Recognition of a DUF3718 domain-containing protein by a helical minibinder

The surface that this binder covers is mainly a face of β-strands on a DUF3718 domain-containing protein from Alphaproteobacteria. Aromatic and aliphatic side chains lie there among polar ones, and the 76-residue minibinder lays two helices against them. All structures described here are computer models, and every effect on binding is predicted from those models rather than measured.

Target sequence: MRTFVAIAVAATAAVMTAAPSYAAGWEIRGLLNSTSTADCISRAYRILNNYSRVYSVGELQRGSIGVYAYQTDHPERDVTIQCTAVDTGGQALLIVHDTRNDTDIAATAERIVQYWDANAGK

Starting binder sequence: SPSIEEQAETLVEILKQFPPFVHGKIIEVFVKLMKDKKEAKELVKEIARKDPEIRKALKKYFKKKGSPLLKVVEEA

Modelled complex:
């Protein structure tokens, strides 16, 4: 089950949705909020860099509004963590896309949520 | 394989799980990650046609950003 994280609701943002099973390969999760967008981007880069030491990541790019991890776990699967300024800090959204009809896309999302929640590499 | 209309139905249901102020960013990412730019624009139009509240949120976001996707939503 996925919980909406609109603003400042950090703890419930980690609740996974059980409902969406994708034929087109989109997975979207709310992540626990960060203290700012700068912290959100820094944390996103760090945890995805740490993910890449254990799993396959083709390219990791830091952008001004988030971080992209292209070709994550498979050449057709791309990951991004997008950061949005909110009154109480930085809201983080995890988006995973795969062009295949592959049910393990949720597993990629769940592992990345675990890396985020553990603040991996800090 | 899912048609544009079927994909839009699924994405509308996913977007409704999130508050309106993030809808524009999610759609912006969709367009960025989809390889076929024409197909991506058609998906955005179909989403906007299916849900008026999402359409309103997208217009607000893309107008604030000065995004060319504003015209895509308005054409829906």
């Amino acid at each position: 089950m996925r919980t909406f994280v609109a603003i400042a609701v950090a703890a419930t943002a980690a609740v996974m949705t059980a409902a969406p099973s994708y034929a087109a390969g989109w997975e979207i999760r709310g992540l626990l909020n960060s203290t700012s967008t700068a912290d959100c981007i820094s944390r996103a880069y760090r945890i995805l860099n740490n993910y890449s030491r254990v799993y396959s990541v083709g390219e990791l790019q830091r952008g001004s509004i988030g971080v992209y991890a292209y070709q994550t776990d498979h050449p057709e699967r791309d990951v991004t963590i997008q950061c949005t300024a909110v009154d109480t800090g930085g809201q983080a959204l995890l988006i995973v896309h795969d062009t295949r009809n592959d049910t393990d896309i949720a597993a990629t999302a769940e592992r990345i949520v675990q890396y985020w929640d553990a603040n991996a590499g800090k | 394989s899912p048609s544009i209309e079927e994909q839009a139905e699924t994405l509308v249901e996913i977007l409704k799980q999130f508050p309106p102020f993030v809808h524009g960013k999610i759609i912006e990412v969709f367009v960025k990650l989809m390889k076929d730019k024409k197909e991506a624009k058609e998906l955005v139009k179909e989403i906007a046609r299916k849900d008026p509240e999402i359409r309103k949120a997208l217009k607000k976001y893309f107008k604030k950003k000065g995004s060319p996707l504003l015209k895509v939503v308005e054409e829906a």

At the outset, target Trp26 meets binder Leu11, Phe30, Leu33 and Met34, while target Ile28 meets binder Ile14, Phe18 and Phe30. The binder's second helix also covers target Tyr68, Gln82, Leu93, Ile95 and His97. Each variant is made from the best binder so far, called the parent sequence, and is compared with it.

Variant 1. Swapped into the parent sequence, Leu11Ile impairs predicted binding. Binder Leu11, in the first helix, rests against target Trp26, and with isoleucine the binder cannot be placed reliably. The two side chains are isomers, so the cause may be shape: branching next to the backbone alters packing and suits a helix less well. Leucine stays.

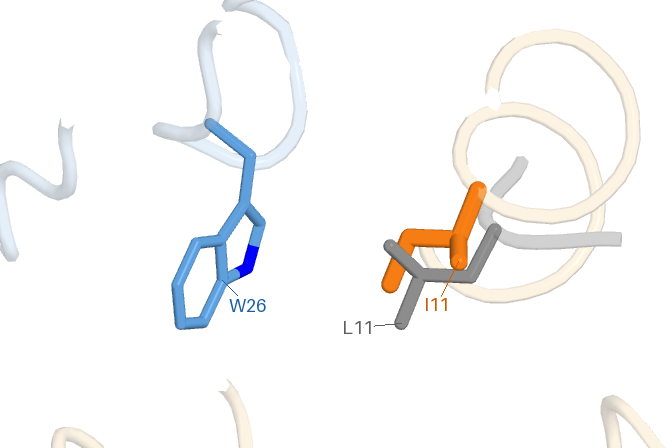
Binder mutation Leu11Ile beside target Trp26, with the old side chain in gray, the new one in orange and the target in blue. Dashes in these pictures mark polar contacts in a single prediction; a bond that most other predictions lack is treated as absent in the text.

Variant 2. Val22Gly leaves predicted binding about where it was. Binder Val22, in the second helix, lies against target Leu93, whereas glycine makes no lasting contact. The binder shifts, bringing its Pro2 onto target Ala24 and its Gln7 into a hydrogen bond with target Trp26. These gains may offset the lost packing. The mutation is not carried forward.

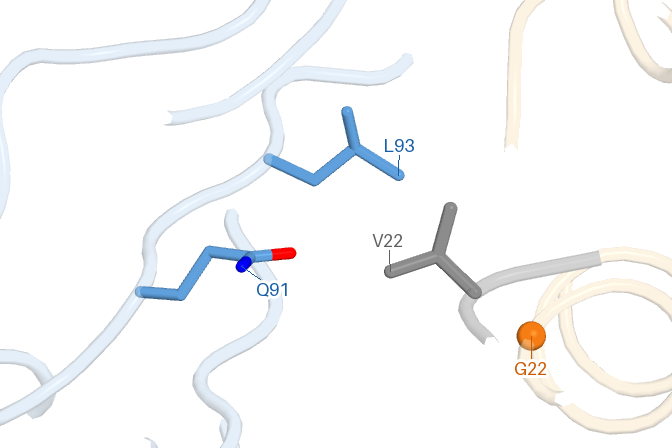
Binder mutation Val22Gly with target Gln91 and Leu93.

Variant 3. Here Gln17Val and Phe18Ile are examined together. Predicted binding is greatly diminished. Binder Gln17, in the first helix, has no regular partner, but Phe18 in the following loop lies on target Ile28 and Leu93. The variant yields no trustworthy model of the complex. Loss of the broad aromatic ring is a plausible cause, although the two mutations cannot be separated. Both are discarded.

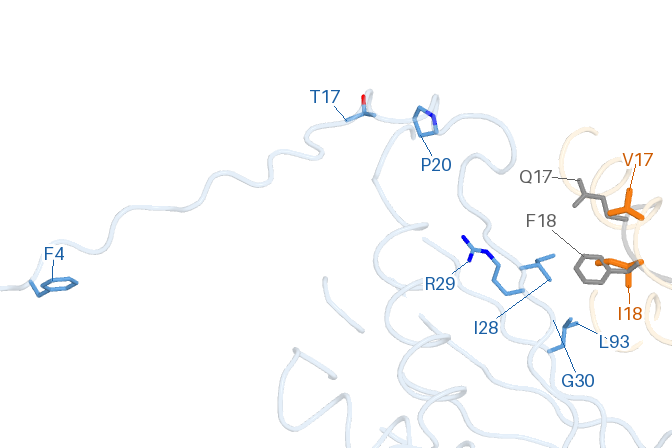
Binder mutations Gln17Val and Phe18Ile with target residues including Ile28, Arg29, Gly30 and Leu93.

Variant 4. Introduced into the parent sequence, Ile26Gln boosts predicted binding. Binder Ile26, in the second helix, packs against target Leu93, which glutamine only grazes. The binder moves: its Pro2 reaches target Ala24, and its Gln7 both touches and hydrogen-bonds to target Trp26. Meanwhile binder Phe18 leaves target Ile28, and binder Lys25 loses its hydrogen bonds to target Thr84 and the Cys83 backbone. The benefit may come from the new seating more than from the glutamine's own contact. This variant becomes the parent sequence.

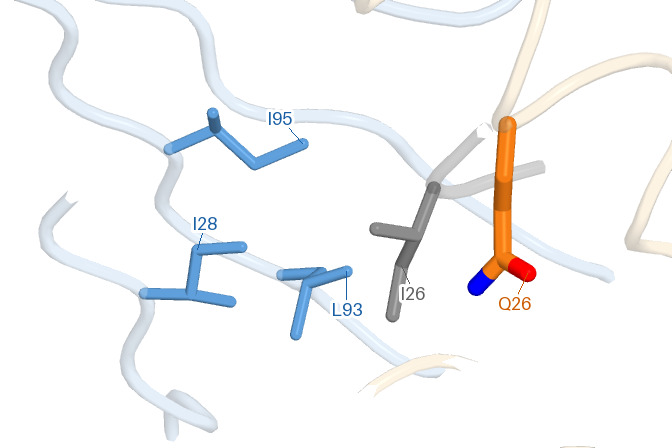
Binder mutation Ile26Gln with target Ile28, Leu93 and Ile95.

Variant 5. Val29Phe pushes predicted binding sharply downward. Binder Val29 points from the second helix toward target Gln82 and Ile95, and with phenylalanine no dependable arrangement emerges. The helix probably runs too close to the strands here to admit a ring. The parent sequence is kept.

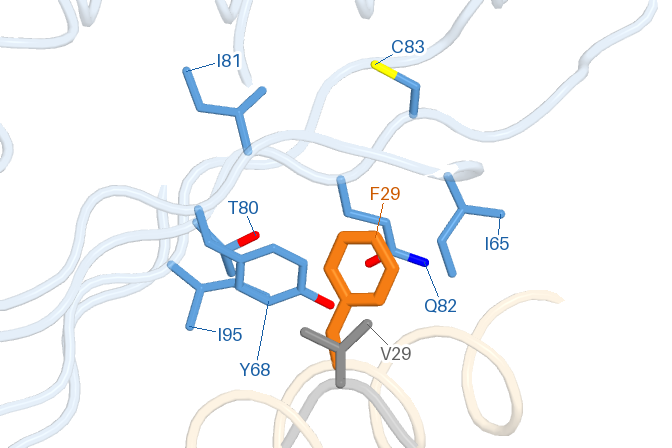
Binder mutation Val29Phe with target residues including Tyr68, Thr80, Gln82 and Ile95.

Variant 6. Here Lys25Arg and Phe30His, both in the second helix, are examined. Computed binding is much diminished. In the parent sequence, binder Lys25 just brushes target Ile65, while binder Phe30 sits among target Trp26, Ile28 and Ile95. The variant's placement is too uncertain to assign contacts. A polar imidazole may suit that hydrophobic patch poorly, but the arginine could also contribute. Neither is retained.

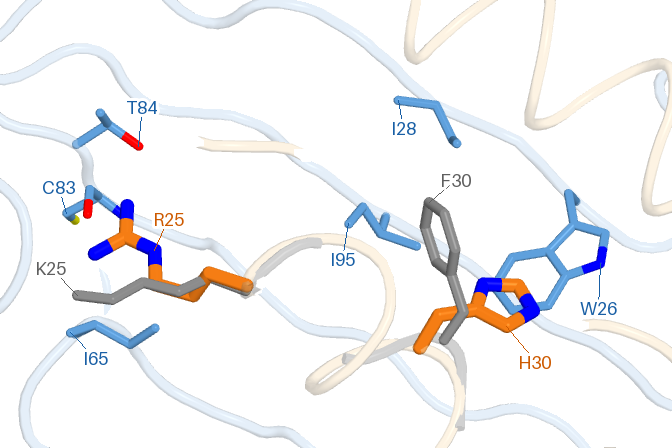
Binder mutations Lys25Arg and Phe30His, laid onto the parent's pose, with target Trp26, Ile28, Ile65, Cys83, Thr84 and Ile95.

Variant 7. Swapped in together, Phe30Ala and Lys32Asp strongly boost predicted binding. Binder Ala30 still touches target Trp26 but gives up the ring's reach to target Ile28 and Ile95. Binder Asp32 preserves the lysine's packing against target Tyr68 and adds a hydrogen bond, a natural role for a carboxylate near a phenolic hydroxyl. Binder Pro2, Thr10 and Ile14 gain contacts with target Arg100, Ala24 and Trp26, respectively, while binder Phe18 leaves target Leu93 and binder Leu33 leaves target Trp26. Reduced bulk and the new bond may both help, and neither can be credited alone. Both enter the parent sequence.

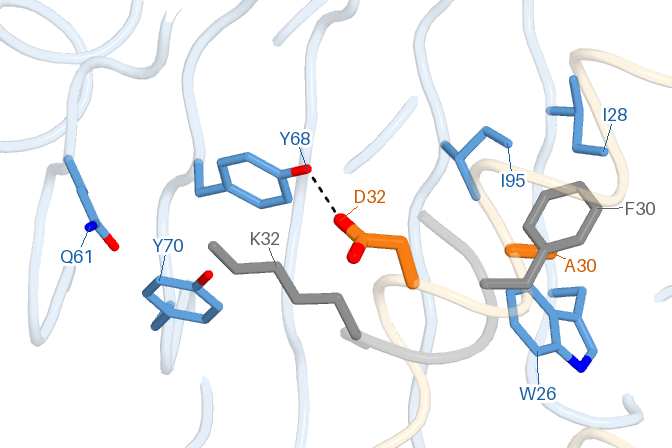
Binder mutations Phe30Ala and Lys32Asp with target residues including Trp26, Ile28, Tyr68 and Ile95.

Variant 8. Lys25Thr drives predicted binding far downward. Binder Lys25 lightly touches target Ile65, Thr84 and Leu93, and threonine keeps similar glancing contact with the latter two. So small a difference does not explain the loss, although threonine's lower helix propensity may play a part. Lysine stays.

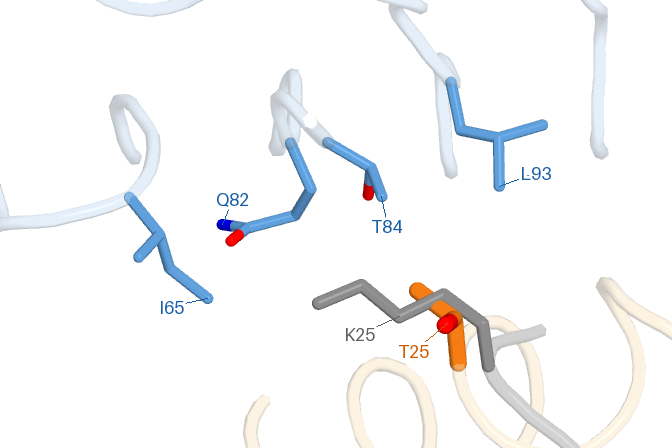
Binder mutation Lys25Thr with target Ile65, Gln82, Thr84 and Leu93.

Variant 9. Here Leu11Ala is paired with Lys25Arg. Modelled binding is greatly diminished. Binder Ala11 still meets target Trp26, and binder Arg25 replaces the lysine's faint contacts with packing against target Ile65 and hydrogen bonds to target Thr84 and the Cys83 backbone. The binder also shifts. Its Gln7 trades the hydrogen bond to target Trp26 for one to the target Ala24 backbone, its Pro2 leaves target Ala24 and Arg100, and its Gln17 and Phe18 reach target Gln91. The added hydrogen bonds apparently fail to repay the altered seating or the smaller side chain at position 11. The pair is discarded.

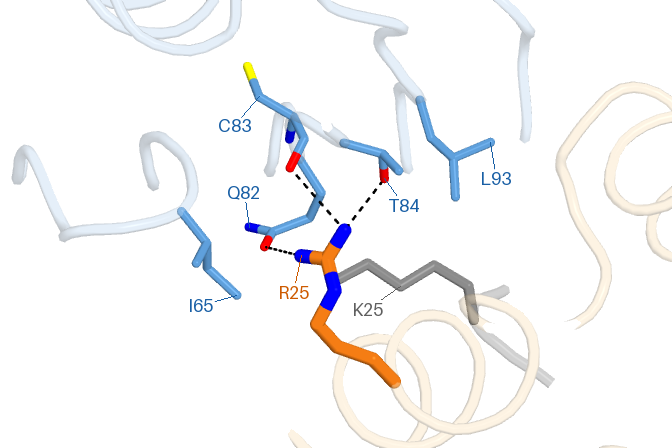
Binder mutation Lys25Arg with target Ile65, Gln82, Cys83, Thr84 and Leu93.

Variant 10. Placed in the parent sequence, Asp32Glu impairs predicted binding. Glutamate keeps the hydrogen bond to target Tyr68 but loses the packing that aspartate also provides. Since the charge is unchanged, the extra methylene probably spoils the close fit against the tyrosine. Aspartate stays.

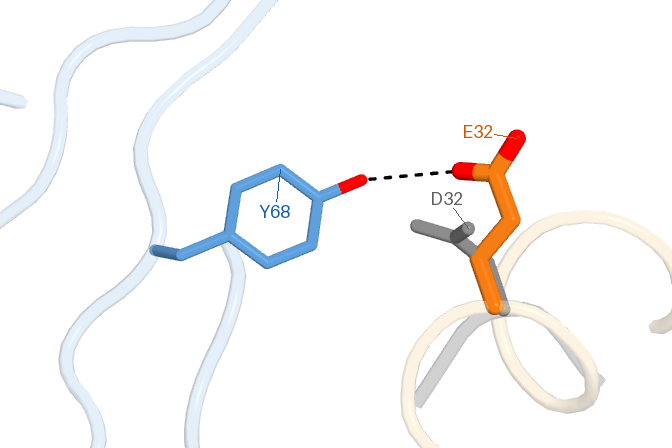
Binder mutation Asp32Glu with target Tyr68.

Variant 11. Gln7Phe sends predicted binding steeply downward. Binder Gln7, in the first helix, lies against target Trp26 and hydrogen-bonds to it, whereas the variant finds no convincing position on the target. A phenyl ring cannot replace an amide's hydrogen bond and may also be too bulky here. Glutamine stays.

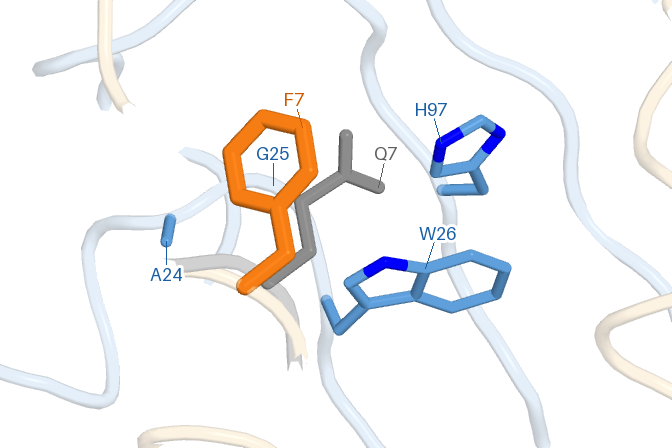
Binder mutation Gln7Phe, laid onto the parent's pose, with target Ala24, Gly25, Trp26 and His97.

Variant 12. Here Val29Gly is examined. Predicted binding is enhanced. Valine presses on target Gln82, Leu93 and Ile95, while glycine merely skims target Thr80, Gln82 and Ile95. Binder Lys25 now settles onto target Gln82 and Leu93, although binder Pro2 loses target Arg100 and binder Gln26 loses target Leu93. Together with the phenylalanine result, this suggests that space at position 29 is tight enough to outweigh glycine's usual cost in a helix. The mutation joins the parent sequence.

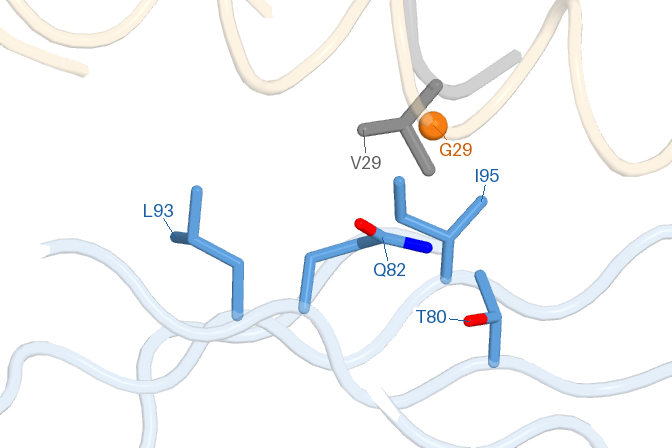
Binder mutation Val29Gly with target Thr80, Gln82, Leu93 and Ile95.

Variant 13. Swapped into the parent sequence, Leu11Tyr and Ala30Val severely impair predicted binding. Binder Leu11 and Ala30 both touch target Trp26, one from each helix, and enlarging them together leaves the complex poorly defined. Crowding around the indole is a reasonable inference, though either mutation could be responsible. Neither is kept.

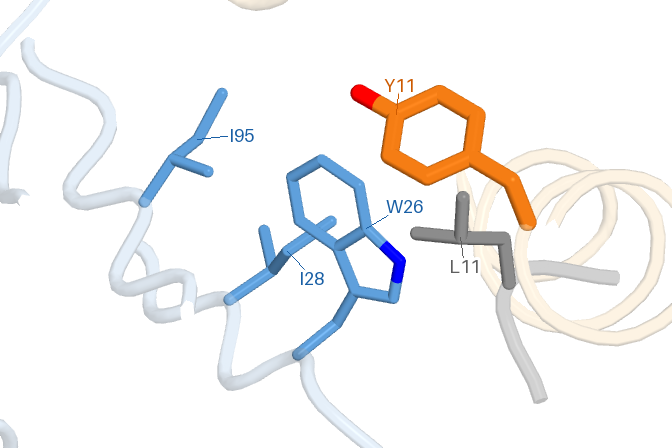
Binder mutation Leu11Tyr with target Trp26, Ile28 and Ile95.

Variant 14. Together, Gln26Ile and Met34Ile push predicted binding upward. Binder Gln26 by now rests on target Ile28, and the restored isoleucine spans target Ile28 and Leu93, a good hydrophobic match. In the loop after the second helix, binder Ile34 meets target Trp26 as methionine does. Binder Phe18 also regains target Leu93. The preference at position 26 may have changed since variant 4, now that positions 29 and 30 are smaller, or Ile34 may supply the gain. Both mutations are carried forward.

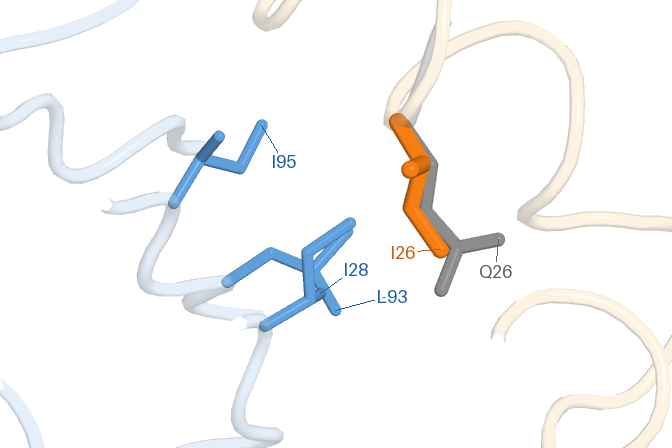
Binder mutation Gln26Ile with target Ile28, Leu93 and Ile95.

Variant 15. Here Glu9Lys is examined. Computed binding is essentially unaffected. Neither side chain at this first-helix position holds a persistent contact with the target, which probably explains why reversing the charge matters so little. The parent sequence keeps glutamate.

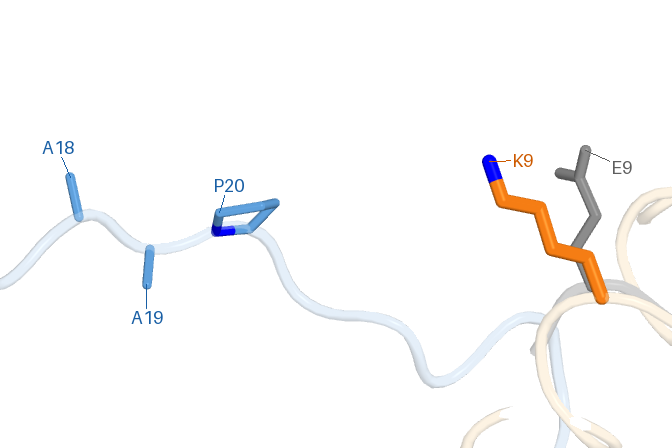
Binder mutation Glu9Lys with target Ala18, Ala19 and Pro20.

Variant 16. Introduced together, Ile14Tyr and Leu33Lys greatly impair predicted binding. Binder Ile14, in the first helix, bridges target Trp26 and Ile28. Binder Leu33, in the second, nestles among target Asp78, Val79, Thr80, Ile95 and His97. No reliable docking is found for the variant. The tyrosine's bulk or the cost of burying a charged lysine could each account for this. Both are dropped.

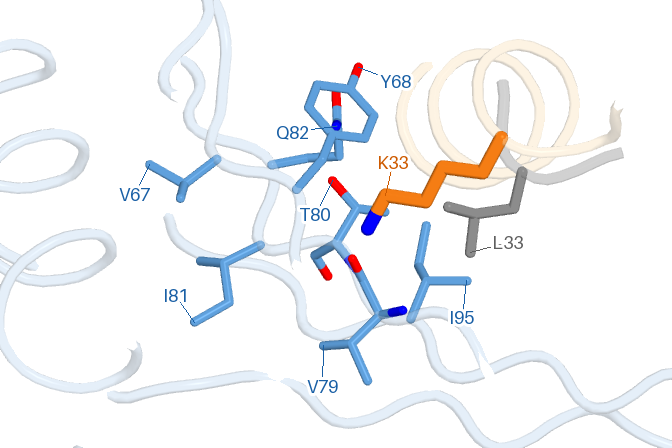
Binder mutation Leu33Lys, laid onto the parent's pose, with target residues including Tyr68, Val79, Thr80 and Ile95.

Variant 17. Leu33Phe pushes predicted binding far downward. The ring keeps the leucine's contacts with target Asp78, Val79, Thr80 and His97, loses target Ile95, and reaches target Trp26, Tyr68 and Tyr70. Elsewhere, binder Ser1 loses its hydrogen bond to the backbone of target Thr99. The larger side chain touches more of the target but presumably fits it less well. Leucine stays.

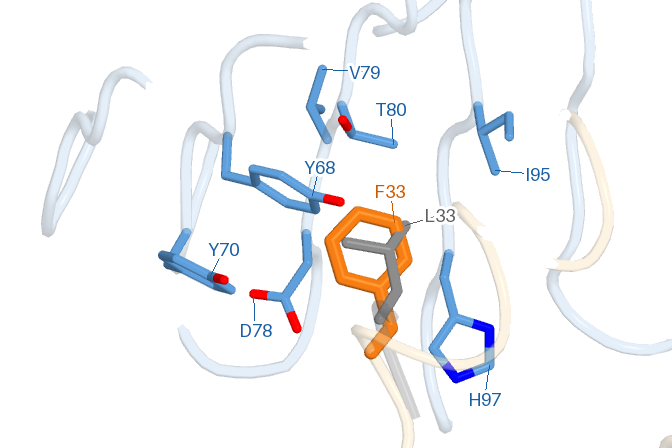
Binder mutation Leu33Phe with target Tyr68, Tyr70, Asp78, Val79, Thr80, Ile95 and His97.

The best design overall is variant 14, which differs from the start by Val29Gly, Phe30Ala, Lys32Asp and Met34Ile. Its interface is modelled with confidence, and its predicted binding is far better than that of the starting binder.

Final binder sequence: SPSIEEQAETLVEILKQFPPFVHGKIIEGAVDLIKDKKEAKELVKEIARKDPEIRKALKKYFKKKGSPLLKVVEEA

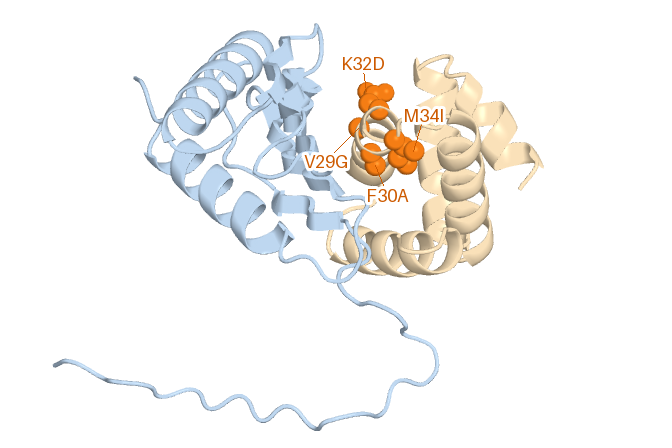
The whole final complex, with the target in pale blue, the binder in pale orange and the side chains that differ from the start as orange spheres.

The predictions favor a binder that surrounds target Trp26 with aliphatic side chains, here Leu11, Ile14, Ala30 and Ile34, and offers it a hydrogen bond from Gln7. Binder Phe18 and Ile26 cover the hydrophobic patch at target Ile28 and Leu93, while binder Lys25 lies against target Gln82 and Leu93. Aspartate is preferred to glutamate at binder position 32, where it both packs and bonds with target Tyr68, and leucine is preferred to phenylalanine at position 33. Polar contacts complete the model, including a salt bridge from binder Lys35 to target Asp78 whose contribution is untested.

The predictions also favor small residues where the second helix crosses the strands: glycine at binder position 29 and, in company with Asp32, alanine at 30. They disfavor phenylalanine at binder positions 7, 29 and 33, isoleucine at 11 and threonine at 25. Paired mutations cast less certain doubt on tyrosine at 11 or 14, isoleucine at 18, arginine at 25 and lysine at 33. On this surface, a close fit appears to count for more than added bulk or additional contacts.